Interviewer: The target is a YlxR domain-containing protein from Bacillota. What is its binding site like?

Designer: It spans strands, loops and parts of helices, and is rich in lysine and arginine. All the structures and binding changes we discuss are computed, not measured in a lab.

Interviewer: The target sequence is: MKNFPKETRTCIACKSKKDKNDCIRIAKLNNGEIYVDEESKLGGRGVYICQENTCIKKVISKNLLNKSFKINVKKDIYDHISERIQ

The starting design, a 94-residue minibinder, is: SALRRRLYRENAGKMREFQIALGGSPRARDRLESFFVRAYSGVLRGGSADAGLDYFTAQVAEIVTDPRRRFRIVDLASDILFTSADLLEEAAAQ

Structure prediction before any mutation:
């Protein structure tokens, strides 16, 4: 049996631990710029959102990225995340 | 206490994953762990998780040359530091 280490992260919306690969990563870089990190390679501070529609909608409706990063996150980032809603 | 139990529950599996991600020689792993413990202790005392992550990231960059390993180590550290900071803020608000 293959012992593959689980890579889990806490979703900021539901506060549950989820498989990292099932989440959307949002990165805040050292220069303060924020990106949707589609290839999980940007570094910086990562915030994770599981790809459940309810979690994505909650992040958008409650501006949870603003709370997590302690800054006004541009609407473009939220619009990008909303594209993941099925 | 409920807070300590919750911190343990949220971080125990991540700390195991973190130890695996550190990998490498025992000496390098021990150094990186010591840097993380310093950052985490700051957060537990009410310090900035951002400052803790910046400190840890700089230390990792001095030791780990592979960018993919650096990303994995720092990303795990970030998740642990900010999850813990959020829980501490939540507890203080109650």
């Amino acid at each position: 049996m293959k012992n593959f280490p689980k890579e889990t992260r806490t979703c900021i919306a539901c506060k549950s631990k989820k498989d990292k690969n099932d989440c959307i990563r949002i990165a805040k870089l050292n220069n303060g710029e924020i990106y949707v990190d589609e290839e999980s390679k940007l570094g910086g501070r990562g915030v994770y959102i599981c790809q459940e529609n309810t979690c994505i909608k909650k992040v958008i409706s409650k501006n949870l990225l603003n709370k997590s990063f302690k800054i006004n996150v541009k609407k473009d980032i939220y619009d990008h995340i909303s594209e993941r809603i099925q | 206490s409920a807070l300590r139990r919750r911190l343990y529950r949220e971080n125990a599996g991540k700390m195991r994953e973190f130890q695996i991600a550190l990998g490498g020689s025992p000496r390098a792993r021990d150094r990186l762990e010591s840097f993380f413990v310093r950052a985490y202790s700051g957060v537990l005392r009410g310090g900035s998780a951002d400052a803790g992550l910046d400190y840890f990231t700089a230390q990792v960059a001095e030791i780990v040359t592979d960018p993919r390993r650096r990303f994995r180590i720092v990303d795990l550290a970030s998740d642990i530091l900010f999850t813990s900071a959020d829980l501490l803020e939540e507890a203080a608000a109650q």

How do they meet?

Designer: Mainly through binder helices 1 and 4. Each variant is compared with the best design so far, which we call the template.

Interviewer: Consider E10G+E17K+D75A. Does it raise, lower or preserve binding?

Designer: It lowers predicted binding sharply. In the template, binder Glu10 grazes target Lys15 and Lys17, and binder Glu17 forms a salt bridge with target Arg9. Binder Asp75, on helix 4, bridges target Arg9 and Arg25 and hydrogen-bonds to Tyr48. The variant cannot be placed reliably. Losing three acids beside a positive surface is a plausible cause, though their effects can't be separated.

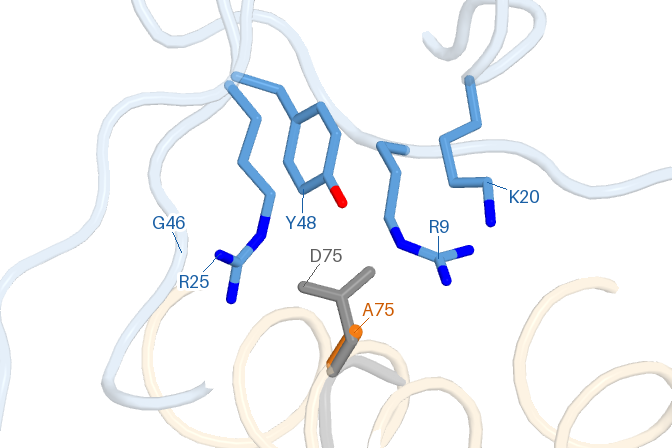
D75A laid onto the earlier pose near target Arg9, Arg25 and Tyr48, with the old side chain gray, the new one orange and target residues blue. Throughout, dashed lines are the polar contacts of just the one model drawn; the text counts only contacts that most of the models share.

Interviewer: Does K14E+Y40L undermine what the template does well?

Designer: No, it improves predicted binding and becomes the template. On helix 1, Lys14 hydrogen-bonds to target Thr10, whereas Glu14 forms a salt bridge with target Lys17. Binder Arg9 loses its backbone hydrogen bond to that lysine. Binder position 40 has no stable contact either way, so the new charge pair is the likelier explanation, but it isn't isolated.

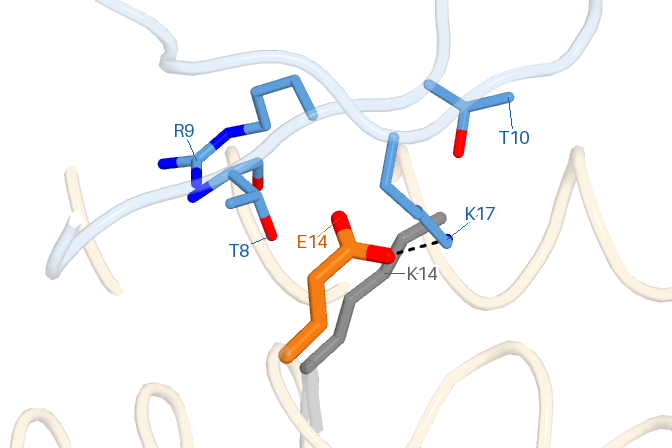
K14E beside target Thr10 and Lys17.

Interviewer: Imagine the template with only T83V changed. How would its affinity compare?

Designer: Predicted affinity is much lower. Thr83, on helix 4, only brushes target Thr10, while valine packs against it, and binder Glu10 gains a backbone hydrogen bond to target Lys17. These contacts don't explain the drop.

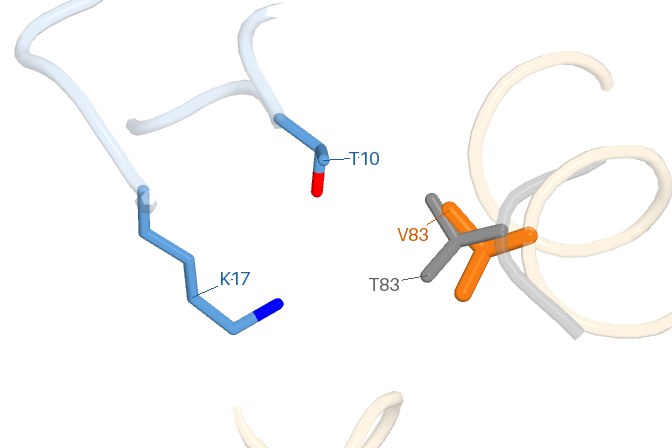
T83V with target Thr10 and Lys17.

Interviewer: What does S78N+F82L do to binding?

Designer: It greatly weakens modelled binding. On helix 4, Ser78 lightly touches target Arg45 and Gly46, and Asn78 hydrogen-bonds to the Gly46 backbone. But binder Phe82 rests against target Arg45, while Leu82 merely grazes target Val47. Losing an aromatic face against arginine may be the cost, even though binder Asp54 gains a salt bridge to Arg45.

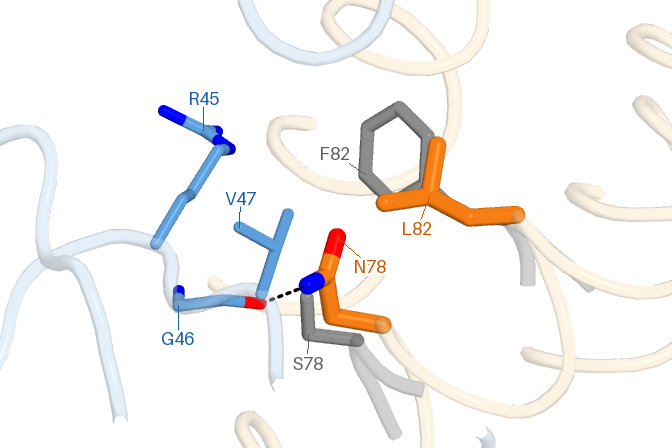
S78N+F82L near target Arg45, Gly46 and Val47.

Interviewer: Does R68E undermine the template?

Designer: Yes, predicted binding falls steeply. Neither side chain at this helix 4 position holds a target contact. Elsewhere, binder Asp79 loses its hydrogen bond to the target Thr10 backbone, and binder Glu10 gains a backbone bond to target Lys17, so the effect may be indirect.

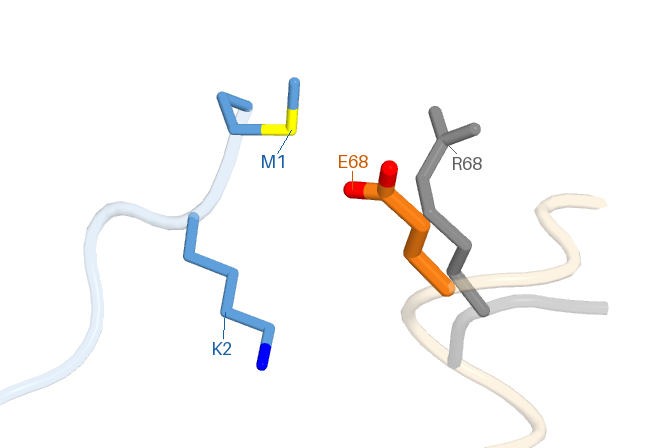
R68E with target Met1 and Lys2.

Interviewer: Suppose the only difference is R69I. How does affinity compare?

Designer: It is predicted to be higher, and this becomes the template. Neither Arg69 nor Ile69, on helix 4, steadily touches the target, so contacts offer no explanation. Shedding a positive charge might ease repulsion from a distance.

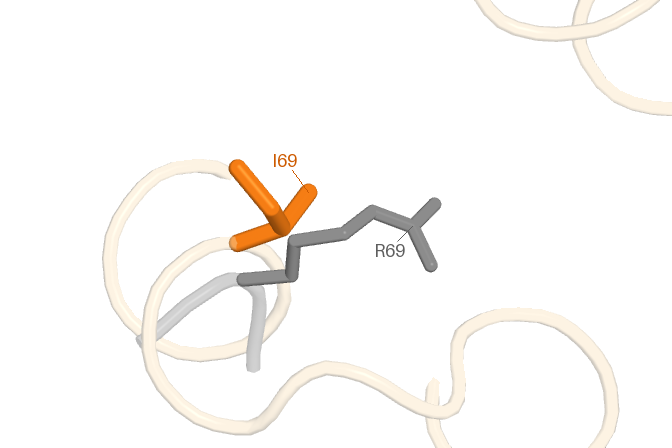
R69I, with no target residue close enough to draw.

Interviewer: Take A28Q. Is binding raised, lowered or preserved?

Designer: Preserved, in the prediction, so the template stays. Alanine and glutamine both lack a lasting target contact at this helix 2 position, which fits.

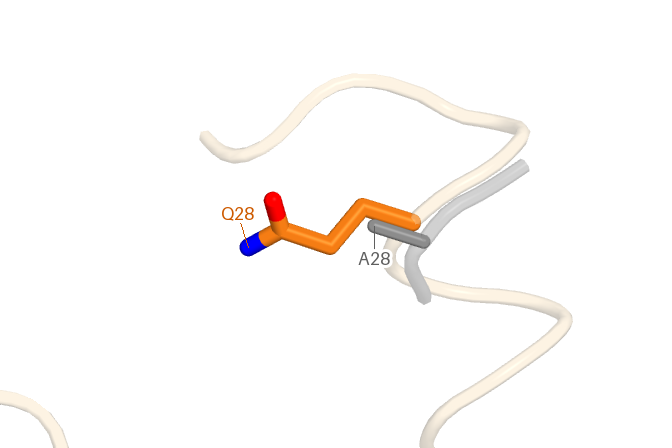
A28Q, with no target residue near enough to show.

Interviewer: Does E17D+I69R+S84A set the template back?

Designer: Yes, computed binding is far weaker. Binder Glu17 has no stable contact in this template, and the shorter Asp17 just skims target Lys6, Glu7 and Thr8. Binder positions 69 and 84 have none before or after. The pose shifts, gaining contacts with target Lys17 and Arg45 but pulling binder Phe18, Ala21 and Thr83 off target Glu7, Pro5 and Thr10, respectively. That lost packing could matter, as could undoing the helpful R69I.

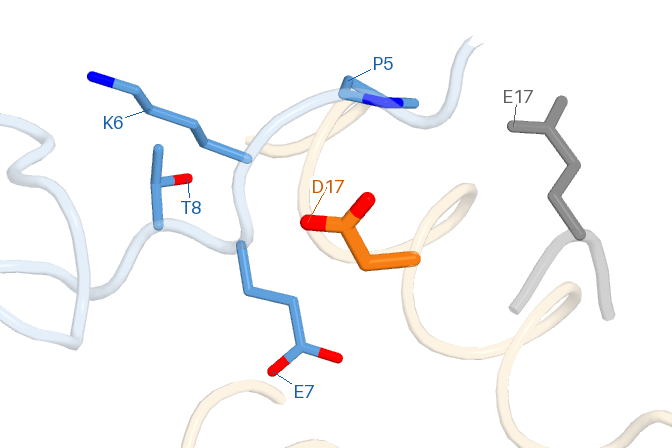
E17D near target Lys6, Glu7 and Thr8, with the old binder laid onto the new pose.

Interviewer: Picture T83V on the current template. How would affinity compare?

Designer: Predicted affinity is roughly unchanged, and Thr83 stays. Both similarly sized side chains now pack against target Thr10, and binder Ala21 gains contact with target Phe4. The same replacement is very costly before R69I, so its effect seems to depend on the surrounding design.

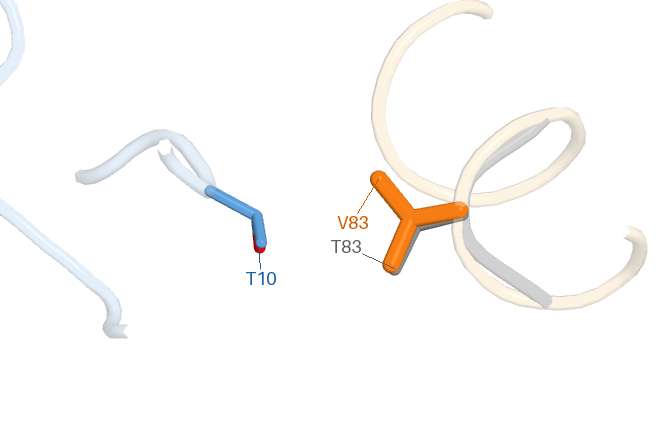
T83V beside target Thr10.

Interviewer: Consider L22R+S78K+E90Q. Which way does binding go?

Designer: Far down, in the prediction. On helix 1, Arg22 keeps leucine's packing against target Phe4 but brings positive charge close to target Lys2. Binder Lys78 swaps serine's light contacts for a hydrogen bond to the target Gly44 backbone. Binder Gln90 loses glutamate's salt bridge to target Lys15 and only brushes Ile12 and Leu64. The pose shifts, and binder Phe71 leaves target Arg25, Ser40 and Gly43. All three replacements make the binder more positive, which probably suits this site poorly.

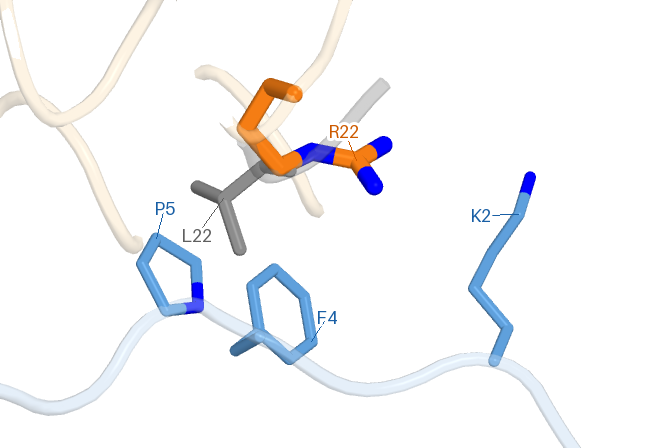
L22R with target Lys2, Phe4 and Pro5.

Interviewer: Does G24L+A51P+R68E undermine the template's binding?

Designer: No, it is predicted to build on it, and all three carry forward. Binder positions 24, in a loop, and 51, in helix 3, have no stable target contact before or after. Glu68 now packs against target Phe4, which Arg68 doesn't. Binder Leu22 gains packing against target Pro5, though binder Arg72 nears the like charge of target Lys20. R68E alone fares badly on an earlier template, so we can't simply credit it.

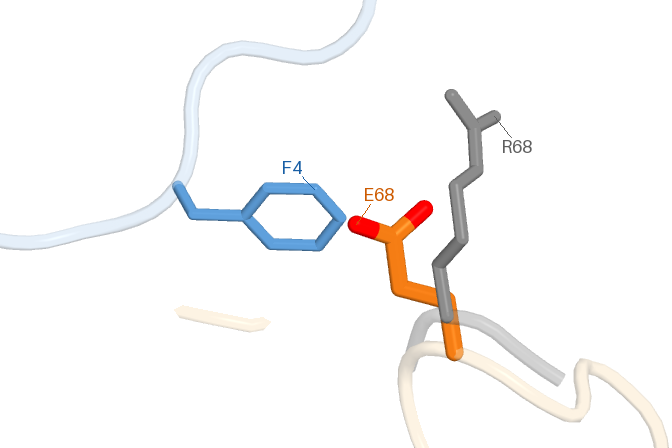
R68E beside target Phe4.

Interviewer: Imagine changing only D75S. What happens to affinity?

Designer: Expected affinity is much lower. Binder Asp75 pairs with target Arg9 and Arg25 and hydrogen-bonds to Tyr48, whereas serine manages only a hydrogen bond to Arg9. Binder Phe71, Leu76 and Asp79 also lose contacts. A short, neutral side chain apparently cannot replace a carboxylate held by two arginines.

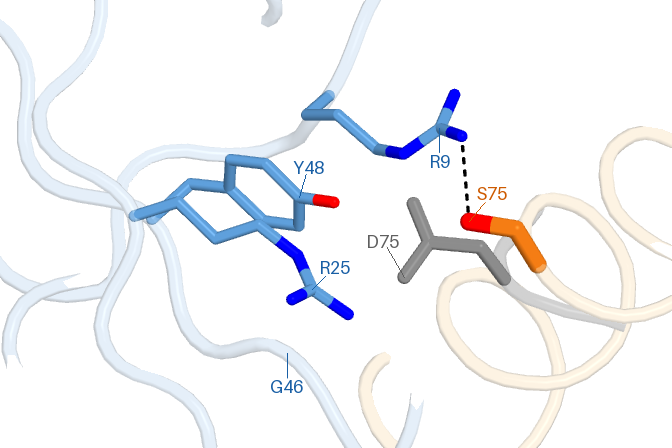
D75S with target Arg9, Arg25 and Tyr48.

Interviewer: Does R72Y+D75Y+L76A raise, lower or preserve binding?

Designer: It preserves predicted binding, and the template stays. The pose is different, however. Binder position 72 leaves target Phe4 and Glu7 for Ile12, Lys67 and Ser68. Binder Tyr75 gives up the salt bridges, hydrogen-bonds to the backbone of target Thr10 and Tyr48, and packs against Thr10, Ile12 and Val47. Binder position 76 moves from target Arg9 to Arg45. The need for Asp75 thus seems specific to the template's pose.

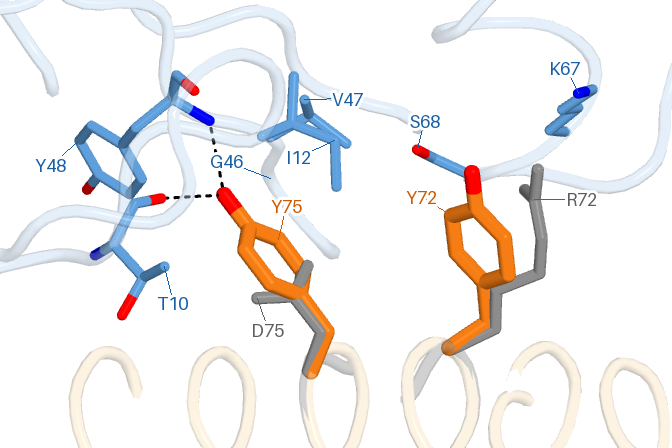
R72Y+D75Y near target Thr10, Ile12, Tyr48 and Lys67, with the old binder laid onto the new pose.

Interviewer: Does R72H+S78D weaken the template's hold?

Designer: No, it keeps pace in the prediction, without replacing the template. Binder His72 retains packing against target Phe4 and exchanges arginine's salt bridge to Glu7 for a hydrogen bond. Binder Asp78 turns serine's glancing contacts into a salt bridge with target Arg45 and a hydrogen bond to the Gly46 backbone. Gains and losses may cancel.

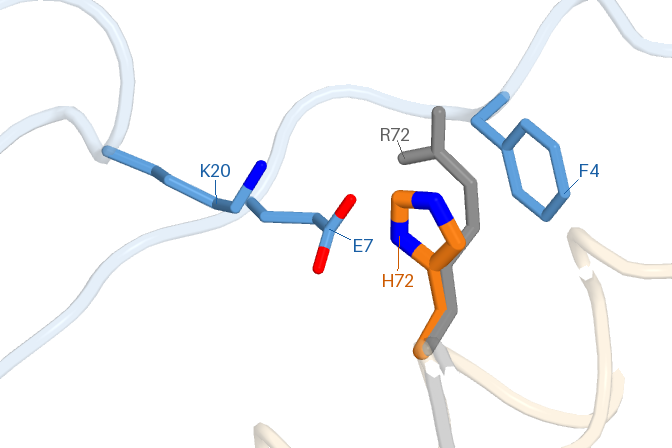
R72H with target Phe4, Glu7 and Lys20.

Interviewer: Suppose a variant differs only by D79Y+E89Y. How does its affinity compare?

Designer: It is predicted to be lower. On helix 4, Tyr79 keeps aspartate's contacts with target Arg9 and Thr10 and adds more with Thr10, while Tyr89 loses glutamate's faint touch on target Lys67. Despite some gains elsewhere, binder Glu14 loses its salt bridge, and binder Leu76 and Thr83 lose their packing. The bulky ring at 79 may unsettle its neighbours, or removing two acids may cost attraction.

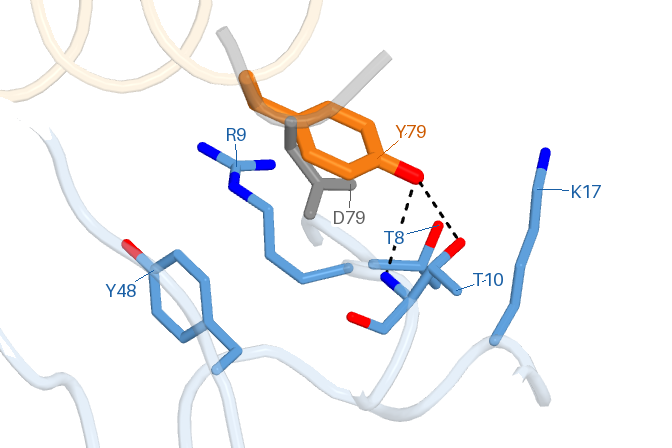
D79Y near target Arg9, Thr10 and Lys17.

Interviewer: Consider E68Q+R72Q. What happens to binding?

Designer: Modelled binding falls. Both glutamines still lie against target Phe4, but the salt bridge from binder Arg72 to target Glu7 disappears. That loss, perhaps with the lost charge at 68, may outweigh relieving the repulsion from target Lys20.

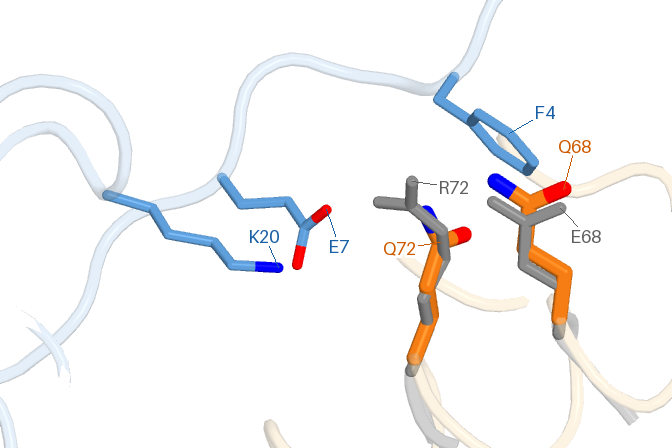
E68Q+R72Q with target Phe4, Glu7 and Lys20.

Interviewer: Does F71Y+R72Q undermine the template?

Designer: Yes, predicted binding is weaker. Binder Tyr71 keeps phenylalanine's packing against target Arg25 and Gly43, adding a hydrogen bond to Arg25. Binder Gln72 still touches target Phe4 and now hydrogen-bonds to Lys20, but loses Glu7. Both R72Q variants suggest that link matters, though neither isolates it.

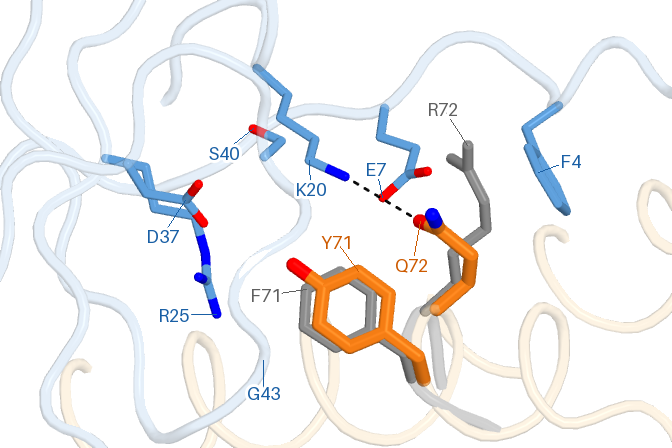
F71Y+R72Q near target Phe4, Glu7, Lys20, Arg25 and Gly43.

Interviewer: Which design is best overall?

Designer: The one carrying K14E+G24L+Y40L+A51P+R68E+R69I. It is predicted to bind far better than the start, with a confidently modelled interface.

Its sequence is: SALRRRLYRENAGEMREFQIALGLSPRARDRLESFFVRALSGVLRGGSADPGLDYFTAQVAEIVTDPEIRFRIVDLASDILFTSADLLEEAAAQ

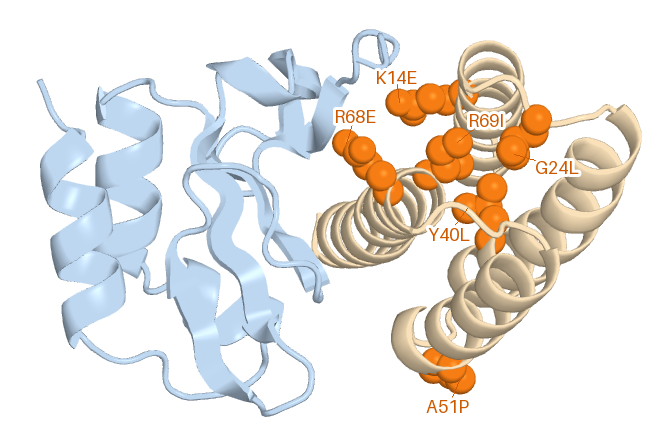
The final complex, with the target pale blue, the binder pale orange and side chains that differ from the start as orange spheres.

Interviewer: What does this target want from a binder?

Designer: The predictions favor acids facing its basic residues, supported by packing. Helix 4 carries most of the interface. In this pose, the clearest preference is for Asp75 against target Arg9, Arg25 and Tyr48. Binder Asp79 bonds to the target Thr10 backbone, and binder Asp86 pairs with target Lys15. Around them, the binder's aromatic Phe71 and Phe82 and hydrophobic Leu76 lie against target arginines. Binder position 72 seems to want a side chain that reaches target Glu7, as arginine and histidine do.

On helix 1, the favored design pairs an acid at 14 with target Lys17, while nonpolar Phe18, Ala21 and Leu22 cover the target loop around Phe4 and Pro5.

The predictions disfavor a small neutral residue at 75, and combinations that add positive charge or break existing salt bridges generally fare poorly. An extra hydrogen bond is no guarantee of improvement, and replacements at binder positions 68 and 83 need judging afresh on each template.